What a CheC domain protein wants from a nanobody

The target is a CheC domain protein from Sediminispirochaeta: MINGHLSLFKQAFEEVLHEIGFADLTYKAAPEMNPPSEAVATIGITGDIQGFLLLRSDTKSLVAFISKVLANMGMEESEESFGNFQREAFGEILNQLSGRSVMLLADHGFECDITPPTLLIGANISYDIRALDDFLNQDISGGFGKINIFVGIKKAKEWSKKS
The starting nanobody, with both chains numbered in sequence as shown: EVQLVESGGGLVRAGGSLRLSCAASLRTSDLDGKLMGWFRQDPGKEREFVAAIQLLFNIKSYPDSVKGRFTISKDNARNAVYLQMNNLKPEDTAVYYCAVSDEVDIELPEALYWGQGTQVTVSS

Modelled complex:
């Protein structure tokens, strides 16, 4: 319902990306609600906040992003294509972004759970924007190119208001 | 273990419609975070992605070949998904398989669980 929930998601994304080694990222509102994407990871949120997160990208940007994450962790990855390892990493990155969001929500009194990630590769997605009470749609740019993070909130427990 | 039971296949003339159903045997909450959907296969060819729905919030996906003609939907009460197929063409003739998966990749048609398939035949 309110900007407070989305600001916690935004804070979570910034915290996680900084912790995994990214600095000087550009966060910009995406011009399209449903940009064409070659790879999509999805995670659902249930409980006091009902909604979903999407991590969307072309495969070139995503491979570069994952390579940077691995390098920042002291791990070496020589593959430059979108294979099984990249698929697992893609899902895990969204899992970390979503998990941090749930932790911040819990700190503010909102009990939530997240689903395991699911992946849609090579096919576009759609969802009913009109079913959402609120959303955050951010393009995140850096040396890897661009990735997109979307948060859709269908229903949220209010901060301190009772009906 | 998820058991998937397809129904609704049959013979239809070009331009016609069919509705496929897939009922899942397991708990809805165990599937809410997964993809459920449809693939199809002609004899001698690889399985082809047709439609998927992310069960929690109805995130849907279709290849261009069926977009606008096919619609996937779910019924949480019955642990089922449906594929509404409109404006059918002879090239839609195939065995249609229901599937549950953590991933859909149009180049790698793999799934955690498959149904037995239901035949759809579209005559000219």
């Amino acid at each position: 319902m309110i900007n407070g929930h989305l600001s916690l998601f935004k804070q979570a994304f910034e915290e996680v990306l900084h912790e995994i080694g990214f600095a000087d990222l550009t966060y910009k509102a995406a011009p399209e609600m449903n940009p064409p994407s070659e790879a999509v990871a999805t995670i659902g949120i249930t409980g006091d906040i009902q909604g979903f997160l999407l991590l969307r990208s072309d495969t070139k940007s995503l491979v570069a992003f994952i390579s940077k994450v691995l390098a920042n962790m002291g791990m070496e990855e020589s593959e430059e294509s979108f294979g099984n390892f990249q698929r697992e990493a893609f899902g895990e990155i969204l899992n970390q972004l979503s998990g941090r969001s749930v932790m911040l929500l819990a700190d503010h009194g909102f009990e939530c759970d997240i689903t395991p990630p699911t992946l849609l590769i090579g096919a576009n997605i759609s969802y009913d924007i009109r079913a959402l009470d609120d959303f955050l749609n951010q393009d995140i740019s850096g040396g890897f190119g661009k990735i997109n993070i979307f948060v859709g909130i269908k229903k949220a427990k209010e901060w301190s208001k009772k009906s | 273990e998820v058991q998937l039971v397809e129904s609704g296949g049959g013979l239809v003339r070009a331009g016609g419609s069919l509705r496929l159903s897939c009922a899942a045997s397991l708990r809805t909450s165990d599937l809410d975070g997964k993809l459920m959907g449809w693939f199809r296969q002609d004899p001698g060819k690889e399985r082809e992605f047709v439609a998927a729905i992310q069960l929690l919030f109805n995130i849907k996906s279709y290849p261009d070949s069926v977009k606008g003609r096919f619609t996937i939907s779910k019924d949480n009460a019955r642990n089922a998904v449906y594929l509404q197929m409109n404006n059918l063409k002879p090239e839609d003739t195939a065995v249609y398989y229901c599937a549950v998966s953590d991933e859909v990749d149009i180049e790698l048609p793999e799934a955690l669980y498959w149904g037995q398939g239901t035949q759809v035949t579209v005559s000219s």
Structures and outcomes here are computed, not measured: each mutant is judged on a predicted model of its complex with the target and on how good the modelled interface looks.

1. The first parent is the starting nanobody. Three swaps fall in or beside its second binding loop (CDR2) and its third (CDR3): lysine 60 to aspartate, serine 61 to isoleucine and aspartate 105 to glutamate. The fourth is leucine 108 to tyrosine, also in CDR3. In the parent, Lys60 pairs backbone to backbone with target Ser126, Ser61 hydrogen-bonds to the backbone of Asn124, Asp105 forms a salt bridge with Arg87, and Leu108 only brushes Arg87. The mutant ranks far lower, and the parent stays. Asp60 now pairs with target Asp128, Ile61 packs against Leu120 and Tyr127, Glu105 keeps the salt bridge, and Tyr108 finds no lasting contact. The likeliest problem is Asp60, which sits close to another negative charge.

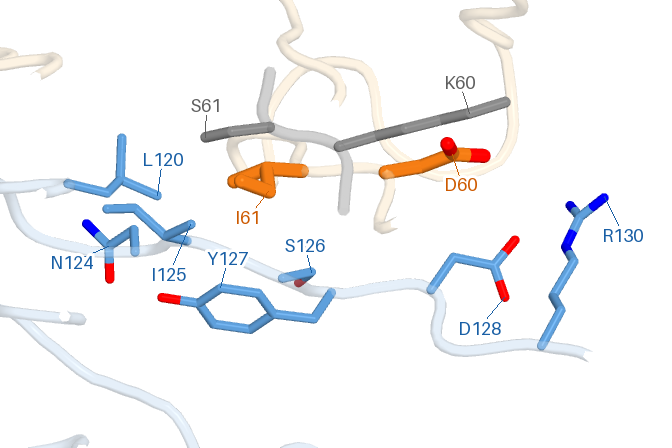
Lysine 60 to aspartate and serine 61 to isoleucine, near target Asn124, Tyr127 and Asp128, with the old side chains gray, the new ones orange and the target's residues blue. Here and below, any dashes link polar atoms that lie close in one sampled model; the text follows the consensus of the predictions, so the two can differ.

2. Two swaps: isoleucine 59 to histidine in CDR2 and valine 104 to glycine in CDR3. Ile59 packs against target Thr42, Phe52 and Ile125. Val104 rests on Leu120, and its backbone pairs with Leu119 and Ile121. Predicted affinity falls sharply, so the parent is kept. The model gives no trustworthy placement for the mutant, so there are no new contacts to read. Both swaps remove apolar side chain from an apolar surface, which may be the reason, but the pair cannot be separated.

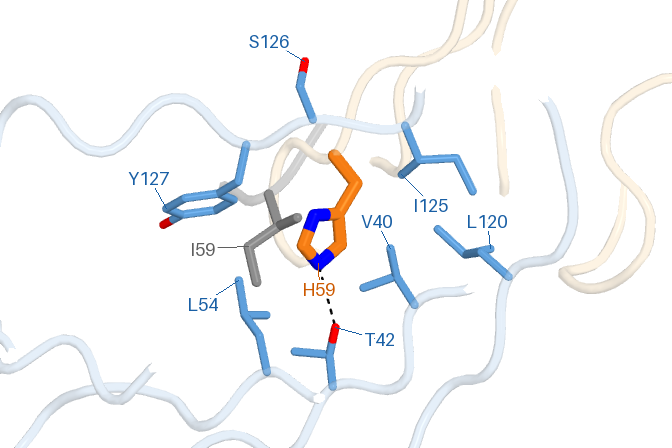
Isoleucine 59 to histidine, near target Thr42, Leu54 and Ile125.

3. Lysine 60 to threonine comes with aspartate 105 to valine. As before, Lys60 pairs with target Ser126, while Asp105 bridges to Arg87 and packs on Ile121. This mutant comes out behind in the prediction, and the parent is unchanged. Thr60 just grazes Ser126. Val105 still lies against Arg87 and Ile121, but it has no charge to offer the arginine, a probable cost. Ile59 also trades Thr42 and Ile125 for Tyr127, and Ser61 loses its bond to Asn124.

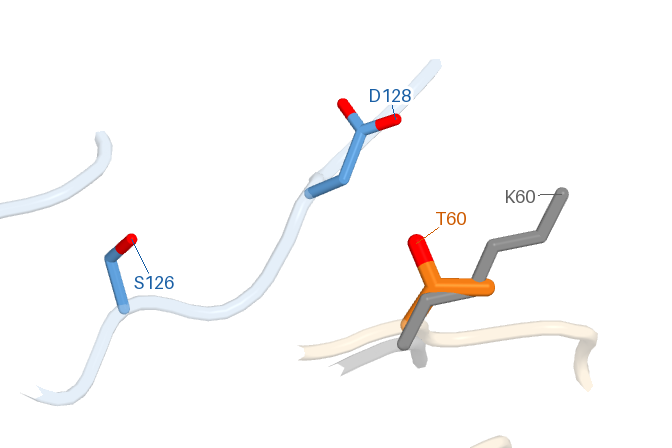
Lysine 60 to threonine, near target Ser126 and Asp128.

4. Four swaps: leucine 56 to asparagine, isoleucine 59 to serine and serine 61 to methionine in CDR2, and glutamate 103 to glutamine in CDR3. Leu56 packs on target Gly44 and Thr46, Ile59 on Thr42, Phe52 and Ile125. Ser61 bonds to the backbone of Asn124, and Glu103 forms a salt bridge with Arg87 while touching Leu119 and Ile121. The mutant ranks lower and is dropped. Asn56 bonds to Lys154 through its backbone, Met61 spreads over Leu120, Ile121, Gly122 and Ile125, and Gln103 keeps only Leu119. Ser59 reaches just Tyr127; being small and polar, it probably replaces isoleucine poorly.

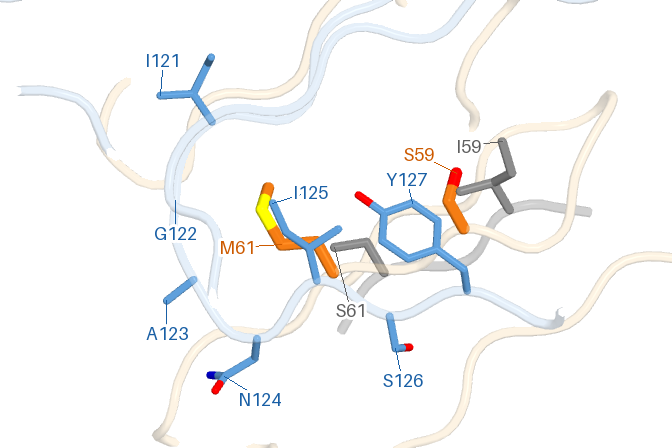
Isoleucine 59 to serine and serine 61 to methionine, near target Ile121, Asn124, Ile125 and Tyr127.

5. Phenylalanine 57 to methionine in CDR2 joins aspartate 102 to valine in CDR3. Phe57 covers target Gly44, Gln50, Gly51, Phe52 and Lys154; Asp102 pairs backbone to backbone with Leu119. The mutant comes out ahead in the prediction and becomes the new parent. Met57 packs on Thr42, Ile43, Gly44 and Phe52, and Val102 keeps the backbone pairing. The model shows no charged partner for Asp102, so losing that charge may cost nothing, but the contacts do not say which swap helps.

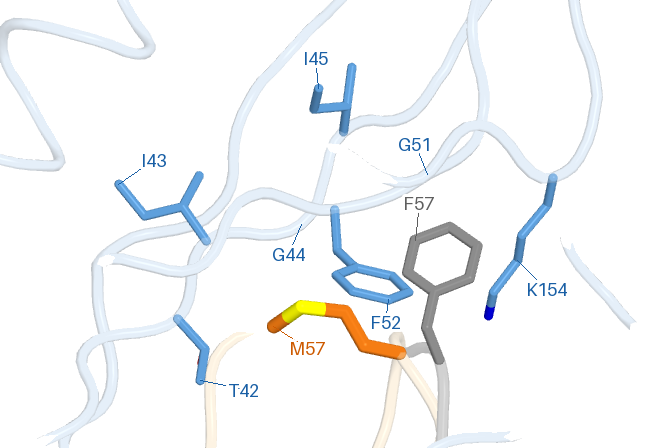
Phenylalanine 57 to methionine, near target Thr42, Ile43, Gly44 and Phe52.

6. Both swaps bring arginine into CDR2: leucine 56 to arginine and lysine 60 to arginine. In this parent Leu56 packs on target Thr46, and Lys60 pairs with Ser126. Predicted affinity falls, and the parent stands. Arg56 still lies on Thr46, while the backbone of Arg60 pairs with Asp128 instead. Around them, Leu35 loses Leu120 and Met57 loses Thr42. Arg56 puts a charge where an apolar side chain sat, with no opposite charge seen to meet it, which may be part of the cost.

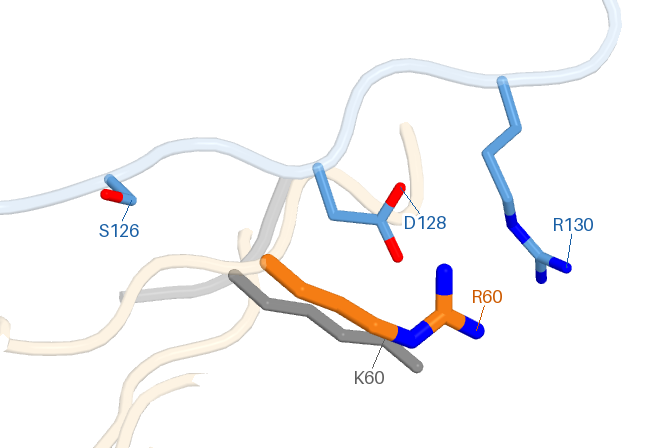
Lysine 60 to arginine, near target Ser126, Asp128 and Arg130.

7. In CDR3, valine 102 goes to leucine and aspartate 105 to isoleucine. Val102 contributes its backbone pairing with target Leu119, Asp105 its salt bridge with Arg87 and its packing on Ile121. The mutant ranks far lower, leaving the parent in place. Leu102 pairs as before, but Ile105 holds no steady contact, and Met57 lets go of Thr42, Ile43 and Gly44. An uncharged side chain facing Arg87 is again the plausible weakness, though Leu102 is not cleared.

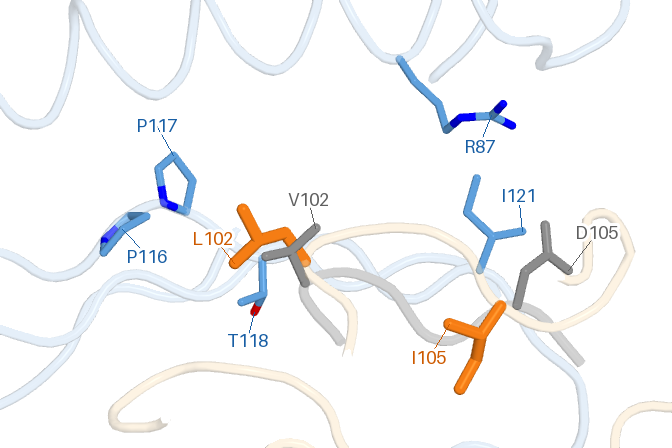
Valine 102 to leucine and aspartate 105 to isoleucine, near target Arg87, Thr118 and Ile121.

8. Aspartate 32 to tyrosine, in the first loop (CDR1), is tried with lysine 60 to threonine. Asp32 has no steady contact; Lys60 has its backbone pairing with target Ser126. The prediction barely moves, and the parent is retained. Tyr32 merely skims Thr115, and Thr60 keeps the pairing. Since that bond belongs to the backbone, the side chain at 60 can probably change without much effect.

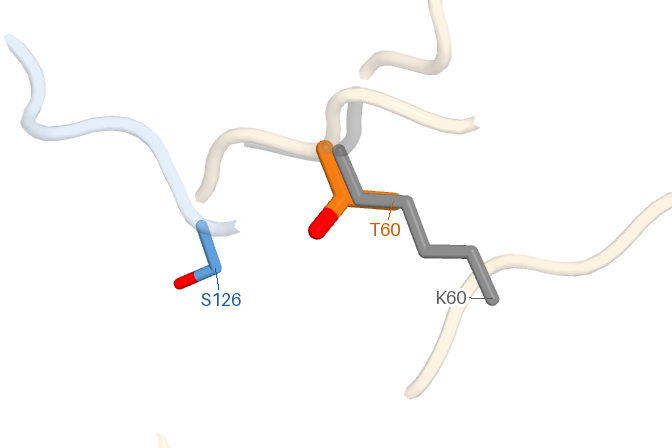
Lysine 60 to threonine, near target Ser126.

9. Four swaps: leucine 35 to alanine in CDR1, methionine 57 to serine in CDR2, and glutamate 103 to alanine and leucine 108 to proline in CDR3. Leu35 packs on target Thr118 and Leu120; Met57 on Thr42, Ile43, Gly44 and Phe52. Glu103 bridges to Arg87 and touches Leu119, and Leu108 brushes Arg87. The mutant falls far behind, so the parent remains. Ala35 hardly reaches its old partners, Ser57 keeps only Phe52, Ala103 only Leu119, and Pro108 nothing steady. Ile59 also loses Thr42 and Phe52. Alanine 35 is probably too small to cover Leu120, but four swaps share this result.

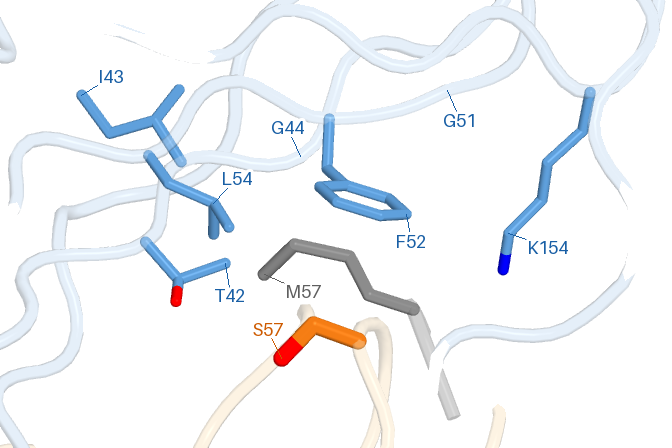
Methionine 57 to serine, near target Thr42, Ile43, Gly44 and Phe52.

10. Here leucine 35 goes to tyrosine, isoleucine 59 to valine, lysine 60 to tryptophan and valine 102 to isoleucine. The old contacts are those already met: Leu35 on target Thr118 and Leu120, Ile59 on Thr42, Phe52 and Ile125, and backbone pairings from Lys60 to Ser126 and Val102 to Leu119. The mutant ranks level with the parent, which is kept. Tyr35 holds both contacts, Val59 loses only Thr42, and both pairings survive. Trp60 adds packing on Ser126, Tyr127 and Asp128 without visible reward. These side chains are perhaps close enough in size and polarity, where it matters, to do the same work.

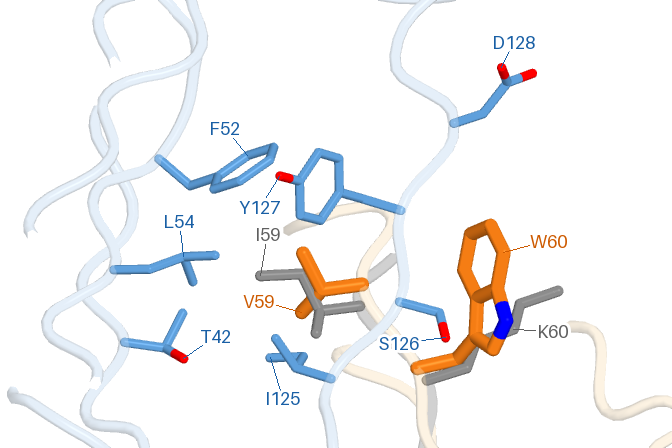
Isoleucine 59 to valine and lysine 60 to tryptophan, near target Phe52, Ile125, Ser126 and Tyr127.

11. Lysine 60 to proline is paired with aspartate 105 to methionine. Lys60 pairs with target Ser126; Asp105 bridges to Arg87 and packs on Ile121. Predicted affinity drops steeply, and the parent holds. The whole nanobody shifts on the target. Pro60 now pairs with Asp128, and Met105 packs on Arg87, Leu119 and Ile121. That is more packing than aspartate had, but no charge for Arg87, which may be why it does not pay.

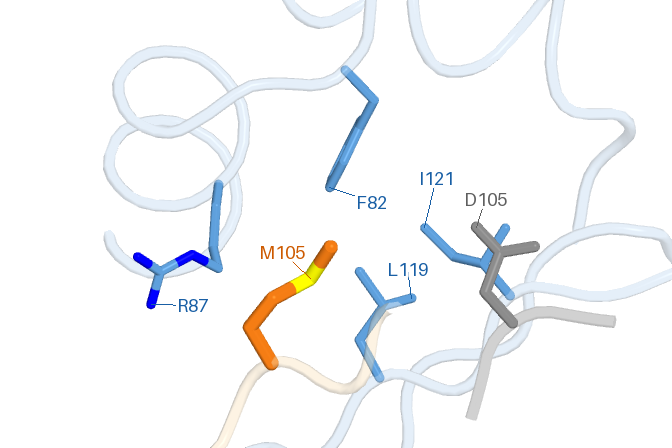
Aspartate 105 to methionine, near target Arg87, Leu119 and Ile121, with the old binder laid onto the new pose.

12. Methionine 57 to serine returns, now with glutamate 103 to valine, isoleucine 106 to valine and leucine 108 to asparagine. Met57 packs on target Thr42, Ile43, Gly44 and Phe52. Glu103 bridges to Arg87 and touches Leu119, Ile106 pairs with Ile121 and packs on Gly122, and Leu108 brushes Arg87. The mutant ranks higher and takes over as parent. Ser57 keeps only Phe52, Val103 only Leu119, Val106 does all that Ile106 did, and Asn108 has no steady contact. Leu56 gains a backbone bond to Lys154, and Ile59 reaches Leu54. Apolar Val103 may suit Leu119, while Asp105 still serves Arg87; which swap matters most is unknown.

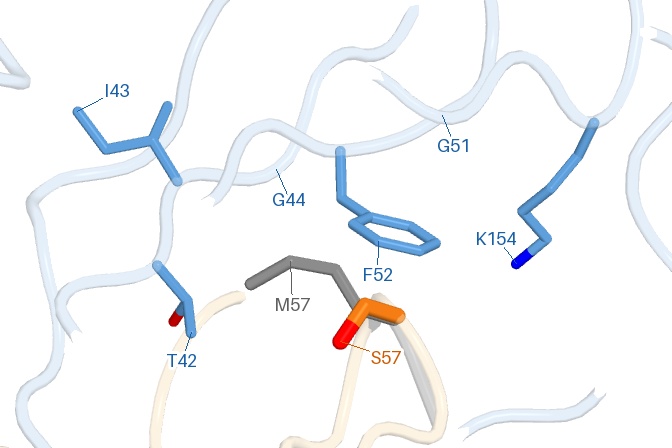
Methionine 57 to serine, near target Thr42, Ile43, Gly44 and Phe52.

13. Four swaps: glycine 33 to asparagine, isoleucine 59 to phenylalanine, valine 102 to leucine and glutamate 110 to glycine. Gly33 skims target Thr115, Pro116 and Thr118; Ile59 packs on Thr42, Phe52, Leu54 and Ile125; Val102 pairs with Leu119; Glu110 forms a salt bridge with Arg87. The mutant comes out far behind, and the parent is unchanged. Asn33 gains hydrogen bonds to Thr115 and Pro116, Phe59 keeps every contact and adds Tyr127, and Leu102 pairs as before. Gly110 touches nothing steadily, so the lost charge pair is one likely cause.

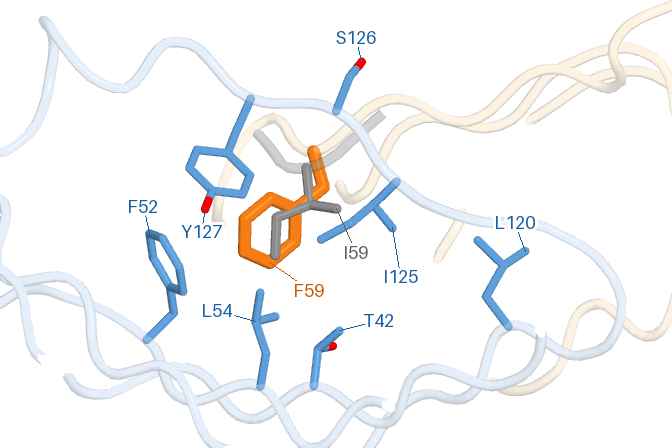
Isoleucine 59 to phenylalanine, near target Thr42, Phe52, Leu54 and Tyr127.

14. Serine 29 to phenylalanine and leucine 35 to alanine, in CDR1, join lysine 60 to threonine and valine 104 to isoleucine. Ser29 has no steady contact, Leu35 packs on target Thr118 and Leu120, Lys60 pairs with Ser126, and Val104 pairs with Leu119 and Ile121 while resting on Leu120. The mutant ranks far lower; the parent stays. The pose shifts. Phe29 finds nothing, Thr60 pairs with Asp128, and Ile104 keeps all of valine's contacts. Ala35 only grazes Thr118, again probably too small for its place.

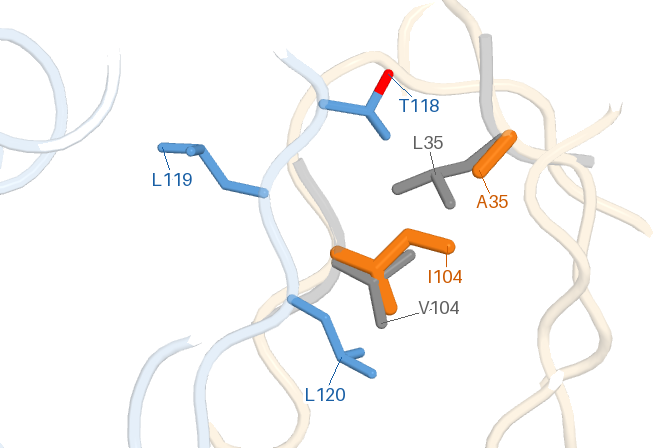
Valine 104 to isoleucine and leucine 35 to alanine, near target Thr118, Leu119 and Leu120.

15. Alanine 52 to valine in CDR2 accompanies valine 104 to lysine in CDR3. Ala52 lightly touches target Leu120, and Val104 has the packing and pairings just described. Predicted affinity falls heavily, and the parent is kept. Val52 packs on Leu120, but Lys104 barely meets Leu119 and Ile121 and loses its backbone pairing. Ile59 lets go of Thr42 and Phe52. A charged lysine probably sits badly among Leu119, Leu120 and Ile121.

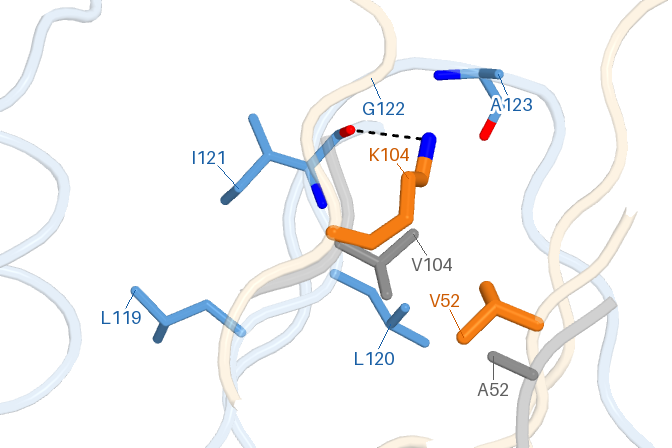
Valine 104 to lysine and alanine 52 to valine, near target Leu119, Leu120 and Ile121.

The overall best is the mutant from paragraph 12, which ranks above the starting nanobody in the prediction. It carries Ser57, Val102, Val103, Val106 and Asn108: EVQLVESGGGLVRAGGSLRLSCAASLRTSDLDGKLMGWFRQDPGKEREFVAAIQLLSNIKSYPDSVKGRFTISKDNARNAVYLQMNNLKPEDTAVYYCAVSVVVDVENPEALYWGQGTQVTVSS

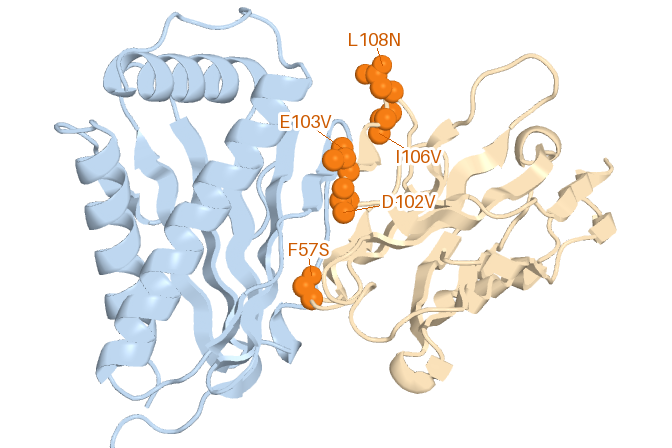
The whole final complex, with the target pale blue, the binder pale orange and the side chains that differ from the start shown as orange spheres.

What does this target want from a binder? The predictions favor an apolar CDR3 strand along target Leu119, Leu120 and Ile121, held by backbone pairing. Valine at 104 is the safest choice there: glycine, isoleucine and lysine all appear in mutants that lose badly, although never alone. Arg87 wants a negative charge. Aspartate at 105 is the best supported, since valine, isoleucine and methionine there all accompany losses, and Glu110 probably helps. Position 103 need not be acidic, as valine serves in the best design.

Position 35 wants a large side chain over Thr118 and Leu120: leucine or tyrosine, not alanine. Position 59 favors isoleucine or valine; histidine, serine and phenylalanine all come with losses. Leucine at 56 is safer than asparagine or arginine. Position 60 tolerates threonine or tryptophan in some mutants, but aspartate near Asp128 is best avoided, and proline is doubtful. Position 57 is less settled, because serine appears in both a heavy loss and the best design. Finally, added contacts alone are a poor guide: several mutants gain packing and still rank lower.